Engineer: A tryptophan sits among the helices of this site, on a lysozyme inhibitor LprI-like N-terminal domain-containing protein from Rhodobacterales.

The target is: MKRASVLSVFLFGFCSQAYASDIAEDFYDKSYLQVEACFEIDPVQREQCVISGIQRCEKALEKVLFRNGLGSPGGGAVSPREYCNFIGLERADEHLNAVYNRILKQGPLIAHDETALPNLRSAQRLWLQFSSELCSEDNIVGWHAGGSGWGAVTAECTTRLSIQQAGHLERYFTISD

The starting 70-residue minibinder is: SIEKRLIKYGEELKNSDDEFLILSFFRRLLRFFRFFVSSGSASESFVDFVESFVRFVSSNPRLFELFRKL

Predicted complex (target, then binder):
């Protein structure tokens, strides 16, 4: 990376990208709460809550970039749509993993059932393959107009599936008291 | 930062024995790496971490085989 950055980055483009990246990183720290509350609500409304939060992130980041003279799509290295969808994916994936890990640690109610946990682990591995294929760049790109922004579309696709899977795991595989 | 958060979470996952937890993170990590490299904003410590995680996955035959299926 360091060698590629030195060779491929030049005075004009690199300075713009570094400045935009610093602003986006500061924005990331300040936007932390935009979707976190979504994971505390009823699973049925969670997907739309997260998607709406991603959209608010996009608008907020556009404003921050505009205030710093980086509002032109051709002038900025940071796509609000891609950046915010990657944040949304990070949060949704982390939530799914937290739910799954909690289930693994708690284990099944019937402790001597030696098939329950291995079956769930196998199902999650299959889900990972499924979501990777369904939301893959190769699969999605043919269904969308325009070539740019498909990274955001694949991230949104994966985000929605991750939220849905976490909800399913919570409903059927957690021990409630 | 997002890089710092990814590094912290990834180092914790190296202690996991569950392939889904590791590989779902790895898939996301590679997407972020591609994004940050293309924008020229990946820090040296993040690049080093990504390389370390690639070695971690690649050195485990079962993780590598499952990853190839993705």
């Amino acid at each position: 990376m360091k060698r590629a950055s030195v060779l491929s980055v030049f005075l004009f483009g690199f300075c713009s990208q570094a400045y935009a990246s610093d602003i986006a990183e500061d924005f990331y720290d300040k936007s932390y709460l935009q979707v976190e509350a979504c994971f505390e609500i009823d699973p049925v409304q969670r997907e739309q809550c997260v998607i709406s939060g991603i959209q608010r992130c996009e608008k907020a980041l556009e404003k921050v970039l505009f205030r710093n003279g980086l509002g032109s799509p051709g002038g900025g290295a940071v796509s609000p749509r891609e950046y915010c969808n990657f944040i949304g994916l990070e949060r949704a994936d982390e939530h799914l993993n937290a739910v799954y890990n909690r289930i693994l640690k708690q284990g099944p109610l019937i402790a001597h059932d030696e098939t329950a946990l291995p079956n769930l682990r196998s199902a999650q591995r299959l889900w990972l393959q499924f979501s990777s294929e369904l939301c893959s760049e190769d699969n999605i790109v043919g269904w969308h107009a325009g070539g740019s922004g498909w990274g955001a579309v694949t991230a949104e696709c994966t985000t929605r599936l991750s939220i849905q899977q976490a909800g399913h795991l919570e409903r059927y595989f957690t021990i409630s008291d | 930062s997002i890089e710092k958060r990814l590094i912290k979470y990834g180092e914790e996952l190296k202690n996991s024995d569950d392939e889904f937890l590791i590989l779902s993170f790895f898939r996301r990590l590679l997407r972020f790496f591609r994004f940050f490299v293309s924008s020229g904003s990946a820090s040296e410590s993040f690049v080093d971490f990504v390389e370390s995680f690639v070695r971690f996955v690649s050195s485990n035959p079962r993780l590598f085989e499952l990853f190839r299926k993705l």

Analyst: That is target W127, which meets binder F20. All structures and outcomes here are inferred from a computational model's view of the interface, not measured.

Engineer: What happens to predicted binding when the binder carries E19S?

Analyst: It probably deteriorates sharply. E19 forms salt bridges with target R121 and R125, and with serine the binder cannot be placed reliably. Lost charge may contribute, though the problem could be specific to serine.

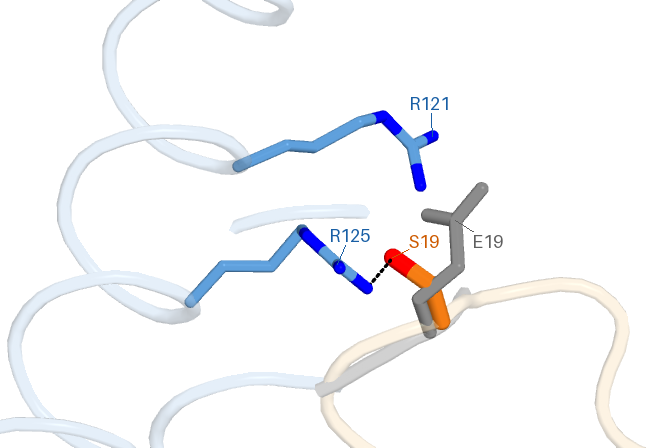
E19S beside target R121 and R125, with the old side chain gray, the new one orange and target residues blue. In every panel, a dashed line is a polar contact in that particular model; the discussion ignores those that don't recur across predictions.

Engineer: Is the target expected to be bound less tightly after R27T?

Analyst: Yes, less tightly, the prediction says. R27 hydrogen-bonds to target S131 and S132, apparently beyond threonine's reach, and binder K69 and L70 also lose contacts. The starting design stays.

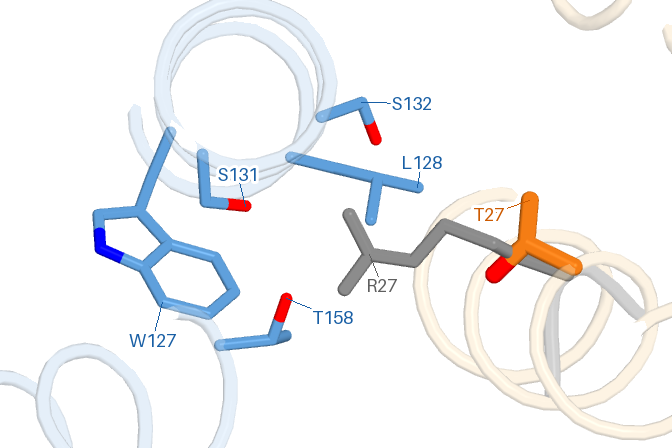
R27T near target S131 and S132.

Engineer: Assess whether I2M damages modelled binding.

Analyst: It doesn't; predicted binding improves. Isoleucine rests against target Y28 and E90. Methionine keeps Y28, reaches Y83 and I87, and makes a backbone hydrogen bond to target E25. Its longer, flexible chain seems to suit this hydrophobic patch. This becomes the best design so far.

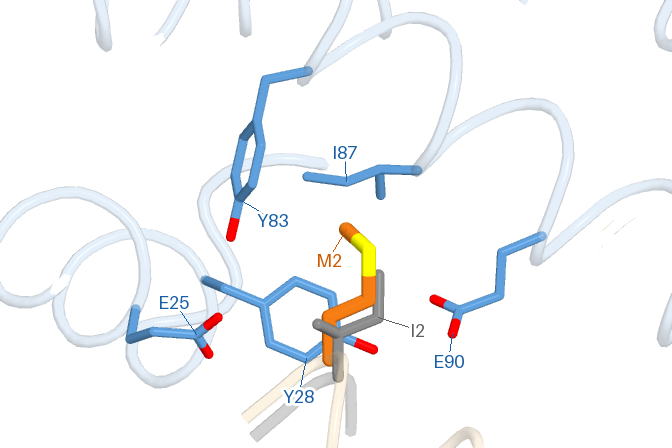
I2M among target E25, Y28, Y83 and I87.

Engineer: Does S1N+L23H+R34L+L70F weaken the computed interaction?

Analyst: Yes, it is predicted to weaken greatly, leaving no dependable binding arrangement. Leucine cannot keep R34's salt bridge to target E137, and phenylalanine adds bulk where L70 meets target L128, Q129 and S132. No single replacement can be blamed.

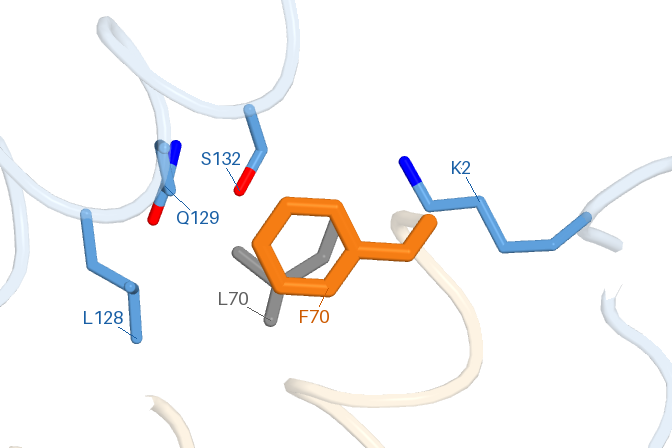
L70F, laid onto the earlier pose, near target L128, Q129 and S132.

Engineer: Is the binder predicted to bind better with S1G+F33Y+S41A?

Analyst: No, the prediction is about the same. Glycine gives up S1's backbone hydrogen bond to target D29, suggesting that bond is dispensable. Binder position 33 has no lasting contact either way, and 41 only grazes the target. None is kept.

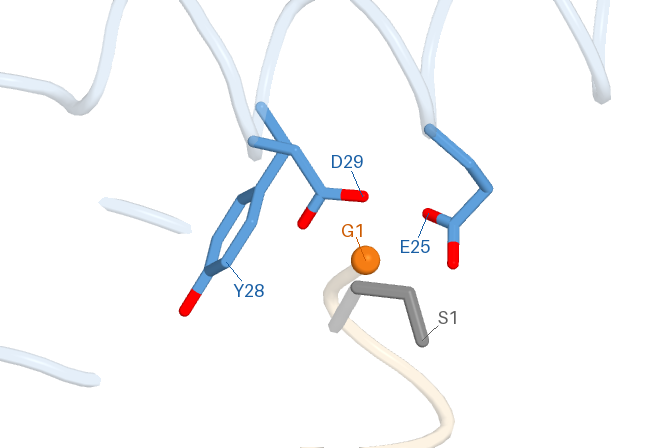
S1G near target E25, Y28 and D29.

Engineer: Rate R28A as a modification.

Analyst: Harmful, most likely. R28 lies against target L89, E90 and D93, pairing its charge with D93, which alanine merely brushes. Binder Y9 also loses its hydrogen bond to target N97. New packing by binder R27 and R31 apparently fails to compensate.

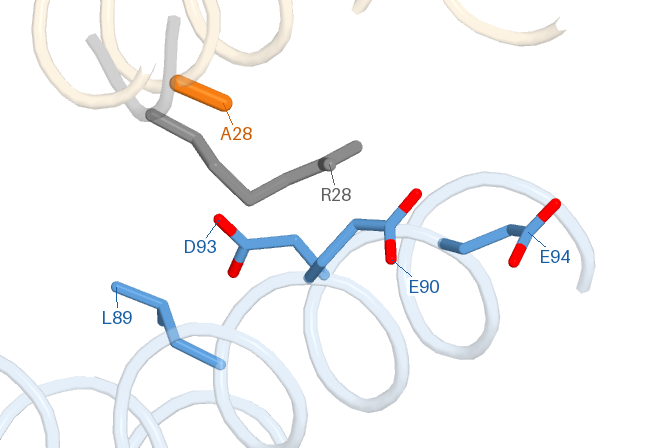
R28A near target L89, E90 and D93.

Engineer: What happens with S1M+R34M+G40Q?

Analyst: Predicted binding deteriorates severely. M1 engages target E25 instead of D29, M34 loses the bridge to target E137, and Q40 loses a faint contact with target Q17. The binder shifts, taking its M2 off target Y28 and Y83. Both the lost bridge and the shift could matter.

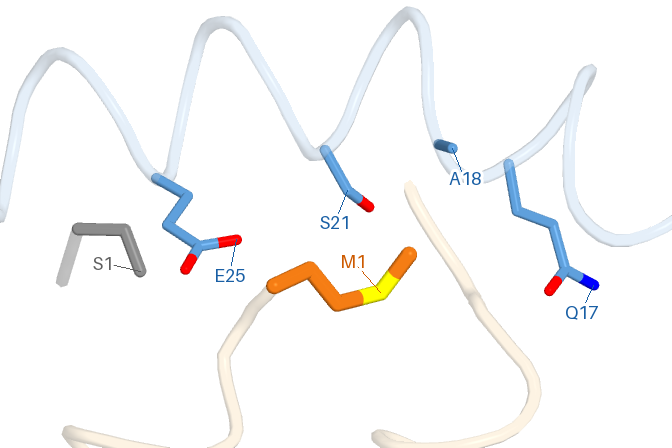
S1M near target S21 and E25, with the old binder laid onto the new pose.

Engineer: Is the target expected to be held less tightly after Y9R+R31M+F36V?

Analyst: No, more tightly, as modelled. R31's hydrogen bond to target T158 gives way to methionine packing against F86, L89, T154 and A155. Meanwhile R9 only skims target N97, to which tyrosine was bonded, and V36 loses target Y83. Covering that largely nonpolar patch with M31 is a plausible gain, though it isn't isolated. All three carry forward.

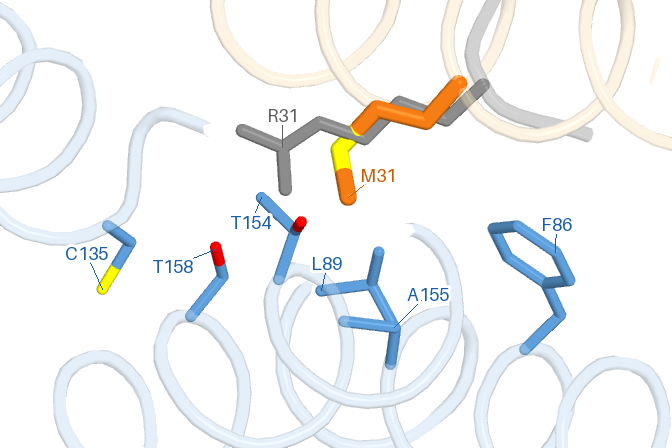
R31M among target F86, L89, T154, A155 and T158.

Engineer: Assess whether M2E+L21N+R27D+K69R damages predicted binding.

Analyst: It doesn't; computed binding is stable. The binder shifts, with E2 trading aromatic contacts for a salt bridge to target R91, and N21 trading target Y100 for a hydrogen bond to N101. D27 loses arginine's hydrogen bonds, and R69 loosens from target Q129. Gains may offset losses, and the set isn't kept.

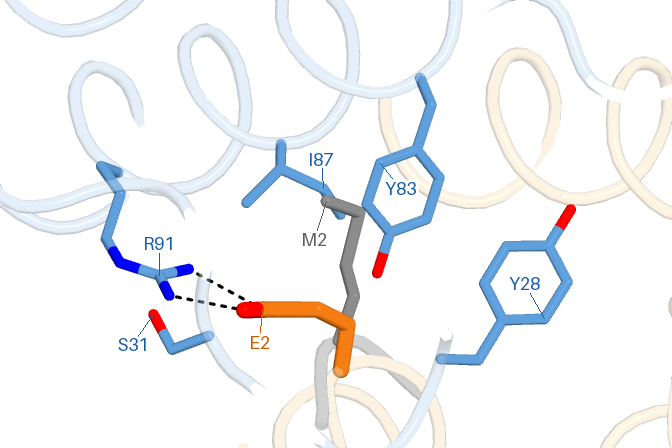
M2E near target Y28, I87 and R91, with the old binder laid onto the new pose.

Engineer: Does E19P+F25Y+R28A+L70M weaken the modelled interaction?

Analyst: No, it is expected to tighten, making this the best design so far. The local contacts don't explain why. P19 and A28 give up bridges to target R121 and D93, Y25 hardly reaches the target, and M70 retains only target L128. Elsewhere, binder M2 and R5 gain packing on target E90. R28A hurt alone, so context seems to matter, and a charge at 19 is evidently not essential.

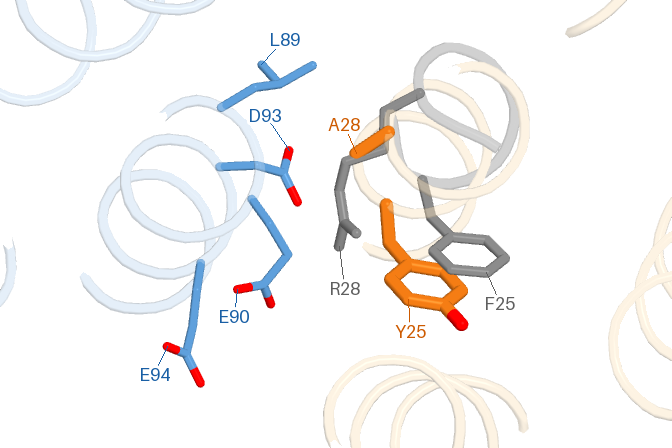
R28A and F25Y near target L89, E90 and D93.

Engineer: Is the binder expected to bind better with R5I+F20D+F35I?

Analyst: No, far worse in the prediction, with no credible placement. R5 can no longer pair with target E90 and E94, and the ring of F35 is gone from target Y83 and F86. Aspartate puts a charge where F20 nestles among target L96, Y100, W127 and L128. Any of these could be costly.

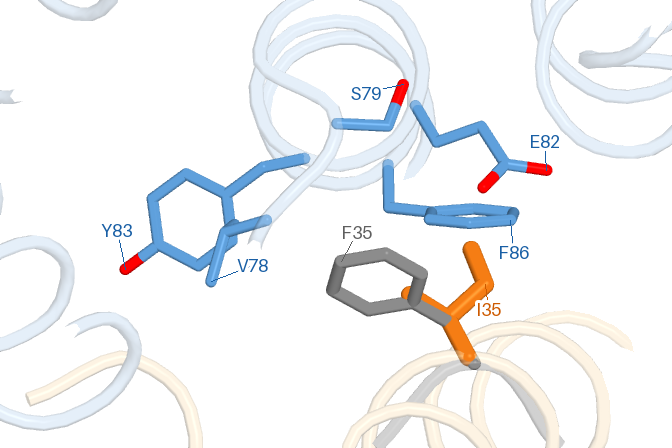
F35I, laid onto the earlier pose, near target E82, Y83 and F86.

Engineer: Rate L21Q+L23V+S39I+D48E.

Analyst: Neutral, most likely. Like leucine, Q21 lies against target N97 and Y100, and it adds a hydrogen bond to N97's backbone. V23 settles onto target L128, I39 stays marginal, and E48 has no steady partner. The step isn't adopted.

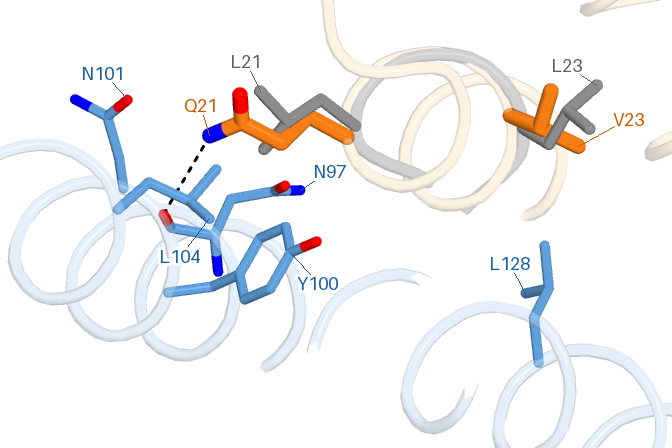
L21Q and L23V near target N97, Y100 and L128.

Engineer: What happens when the binder carries A28E+M31F+E51S+M70I?

Analyst: Computed binding deteriorates a great deal. Replacing alanine with glutamate puts negative charge beside target E90 and D93, so repulsion is a reasonable suspect. F31 also loses methionine's contact with target A155. Position 51 remains outside the interface, and I70's added contacts with target Q129 and S132 don't rescue the set.

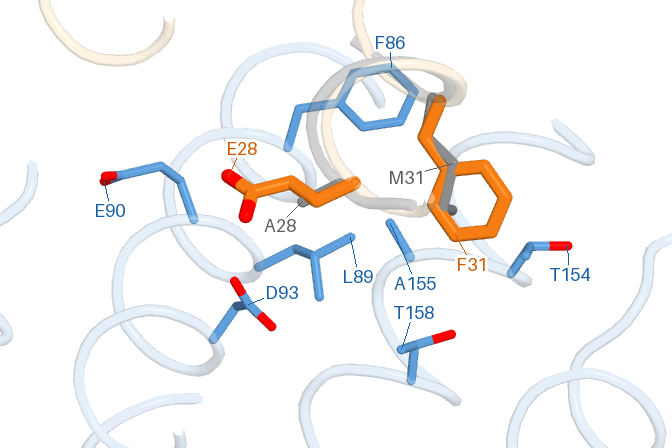
M31F and A28E near target F86, L89, E90 and D93.

Engineer: Is binding expected to be looser after D48E alone?

Analyst: No, it is predicted to be equally tight. Neither acid holds a target contact, so the extra length presumably changes little. D48 stays.

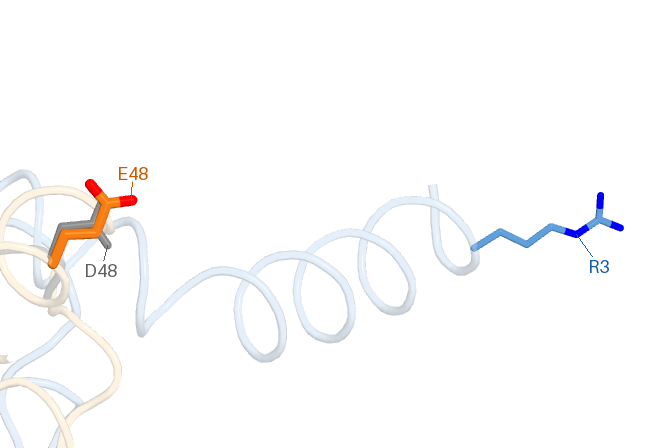
D48E with target R3.

Engineer: Assess whether R9P+D18S+F20N damages predicted binding.

Analyst: It does; modelled binding suffers badly, and the binder's position becomes uncertain. By now R9 forms bridges with target E90 and D93, while D18 bonds to target Y100 and R121. This step removes both charges and F20's ring, and proline may also disrupt the first helix.

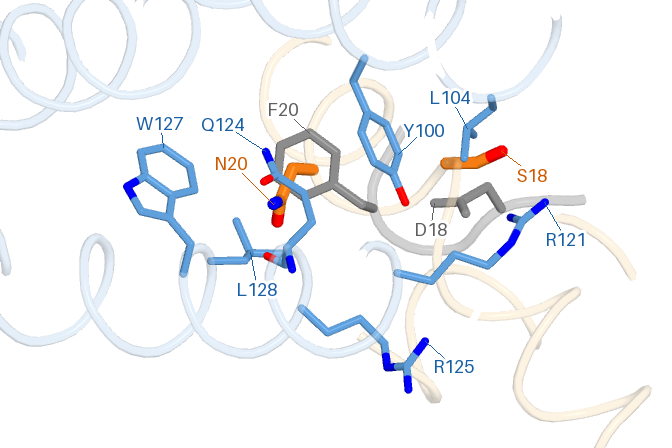
F20N and D18S, laid onto the earlier pose, near target Y100, R121 and W127.

Engineer: Does L6T+L23F+A28K+F35M weaken the computed interaction?

Analyst: Yes, heavily, by prediction, and no trustworthy complex emerges. Beforehand, L6 touches target E90, L23 grazes target L128, A28 meets target L89, and F35 covers target Y83 and F86. Crowding or the missing ring at 35 could be responsible.

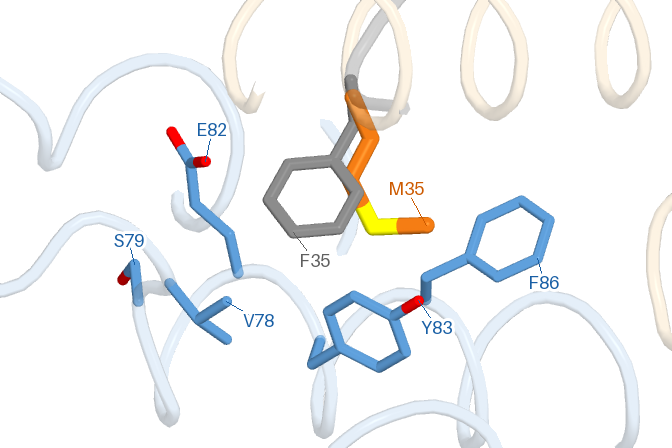
F35M near target E82, Y83 and F86.

Engineer: Is the binder predicted to bind better with R5Q+R9K+D18L+R62D?

Analyst: No, much worse as modelled, with no reliable placement. Glutamine and leucine cannot reproduce the salt bridges of R5 and D18, and lysine may not match R9's bonding. Removing R62's positive charge beside target R125 looks helpful, but any benefit is outweighed.

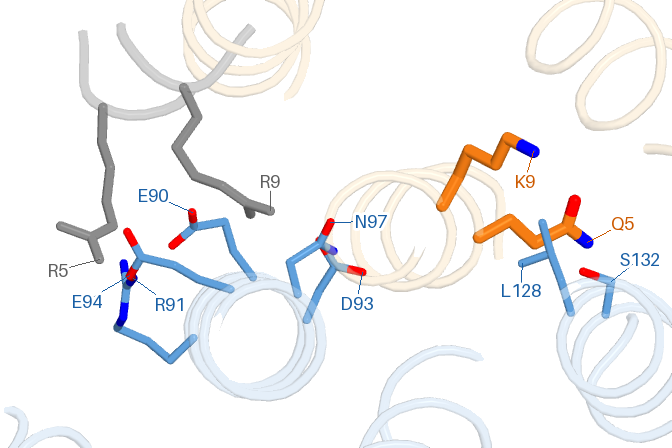
R5Q and R9K, laid onto the earlier pose, near target E90, D93 and E94.

Engineer: Rate S1G+E51S+R62S.

Analyst: Neutral, most likely. G1 loses the bond to target D29, position 51 still has no partner, and S62 removes the like charge near target R125. Binder M2 gains packing on target F86, and binder S24 a bond to target N97. These effects seem small or cancel out.

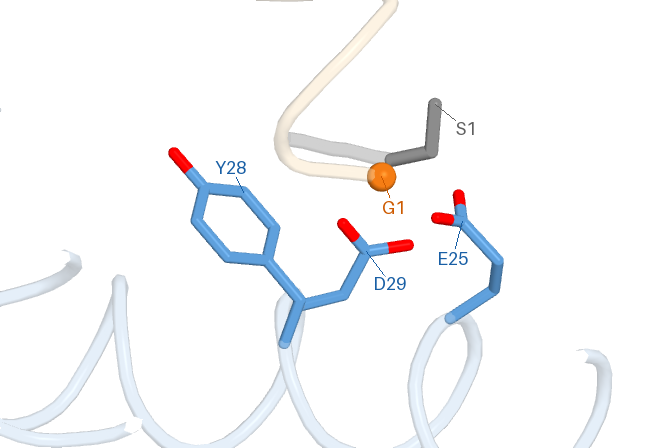
S1G beside target E25, Y28 and D29.

Engineer: Which design comes out best overall?

Analyst: The one carrying I2M+Y9R+E19P+F25Y+R28A+R31M+F36V+L70M, predicted to bind far better than the start.

Its sequence is: SMEKRLIKRGEELKNSDDPFLILSYFRALLMFFRFVVSSGSASESFVDFVESFVRFVSSNPRLFELFRKM

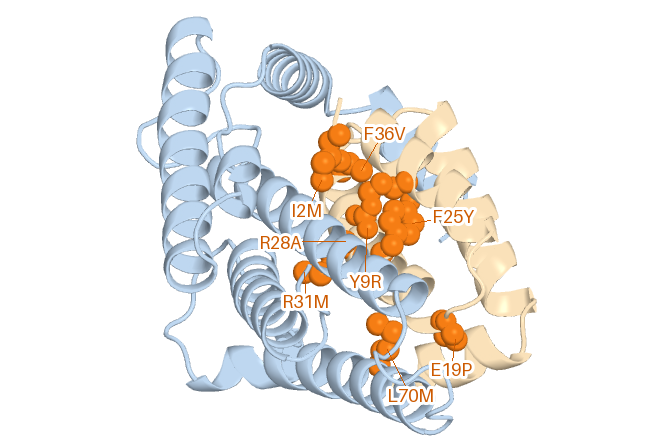
The final complex, with the target pale blue, the binder pale orange and side chains that differ from the start as orange spheres.

Engineer: What does this target want from a binder?

Analyst: The predictions favor hydrophobic packing flanked by matching charges. Binder F20 supplies a ring beside target W127, and binder F32 and F35 cover target Y83 and F86. Flexible methionines suit position 2, near target Y28 and I87, and position 31, near target F86 and L89. Only I2M shows its benefit alone.

They also favor arginines at 5 and 9 facing target E90, D93 and E94, aspartate at 18 facing target R121, arginine at 27 reaching target S131 and S132, and arginine at 34 facing target E137. They disfavor polar residues at 20, losing the ring at 35 and an acid at 28, although that evidence comes from combined replacements. Serine at 19 and threonine at 27 each fare poorly alone, while binder positions 33, 48, 51 and 62 appear to leave room for change.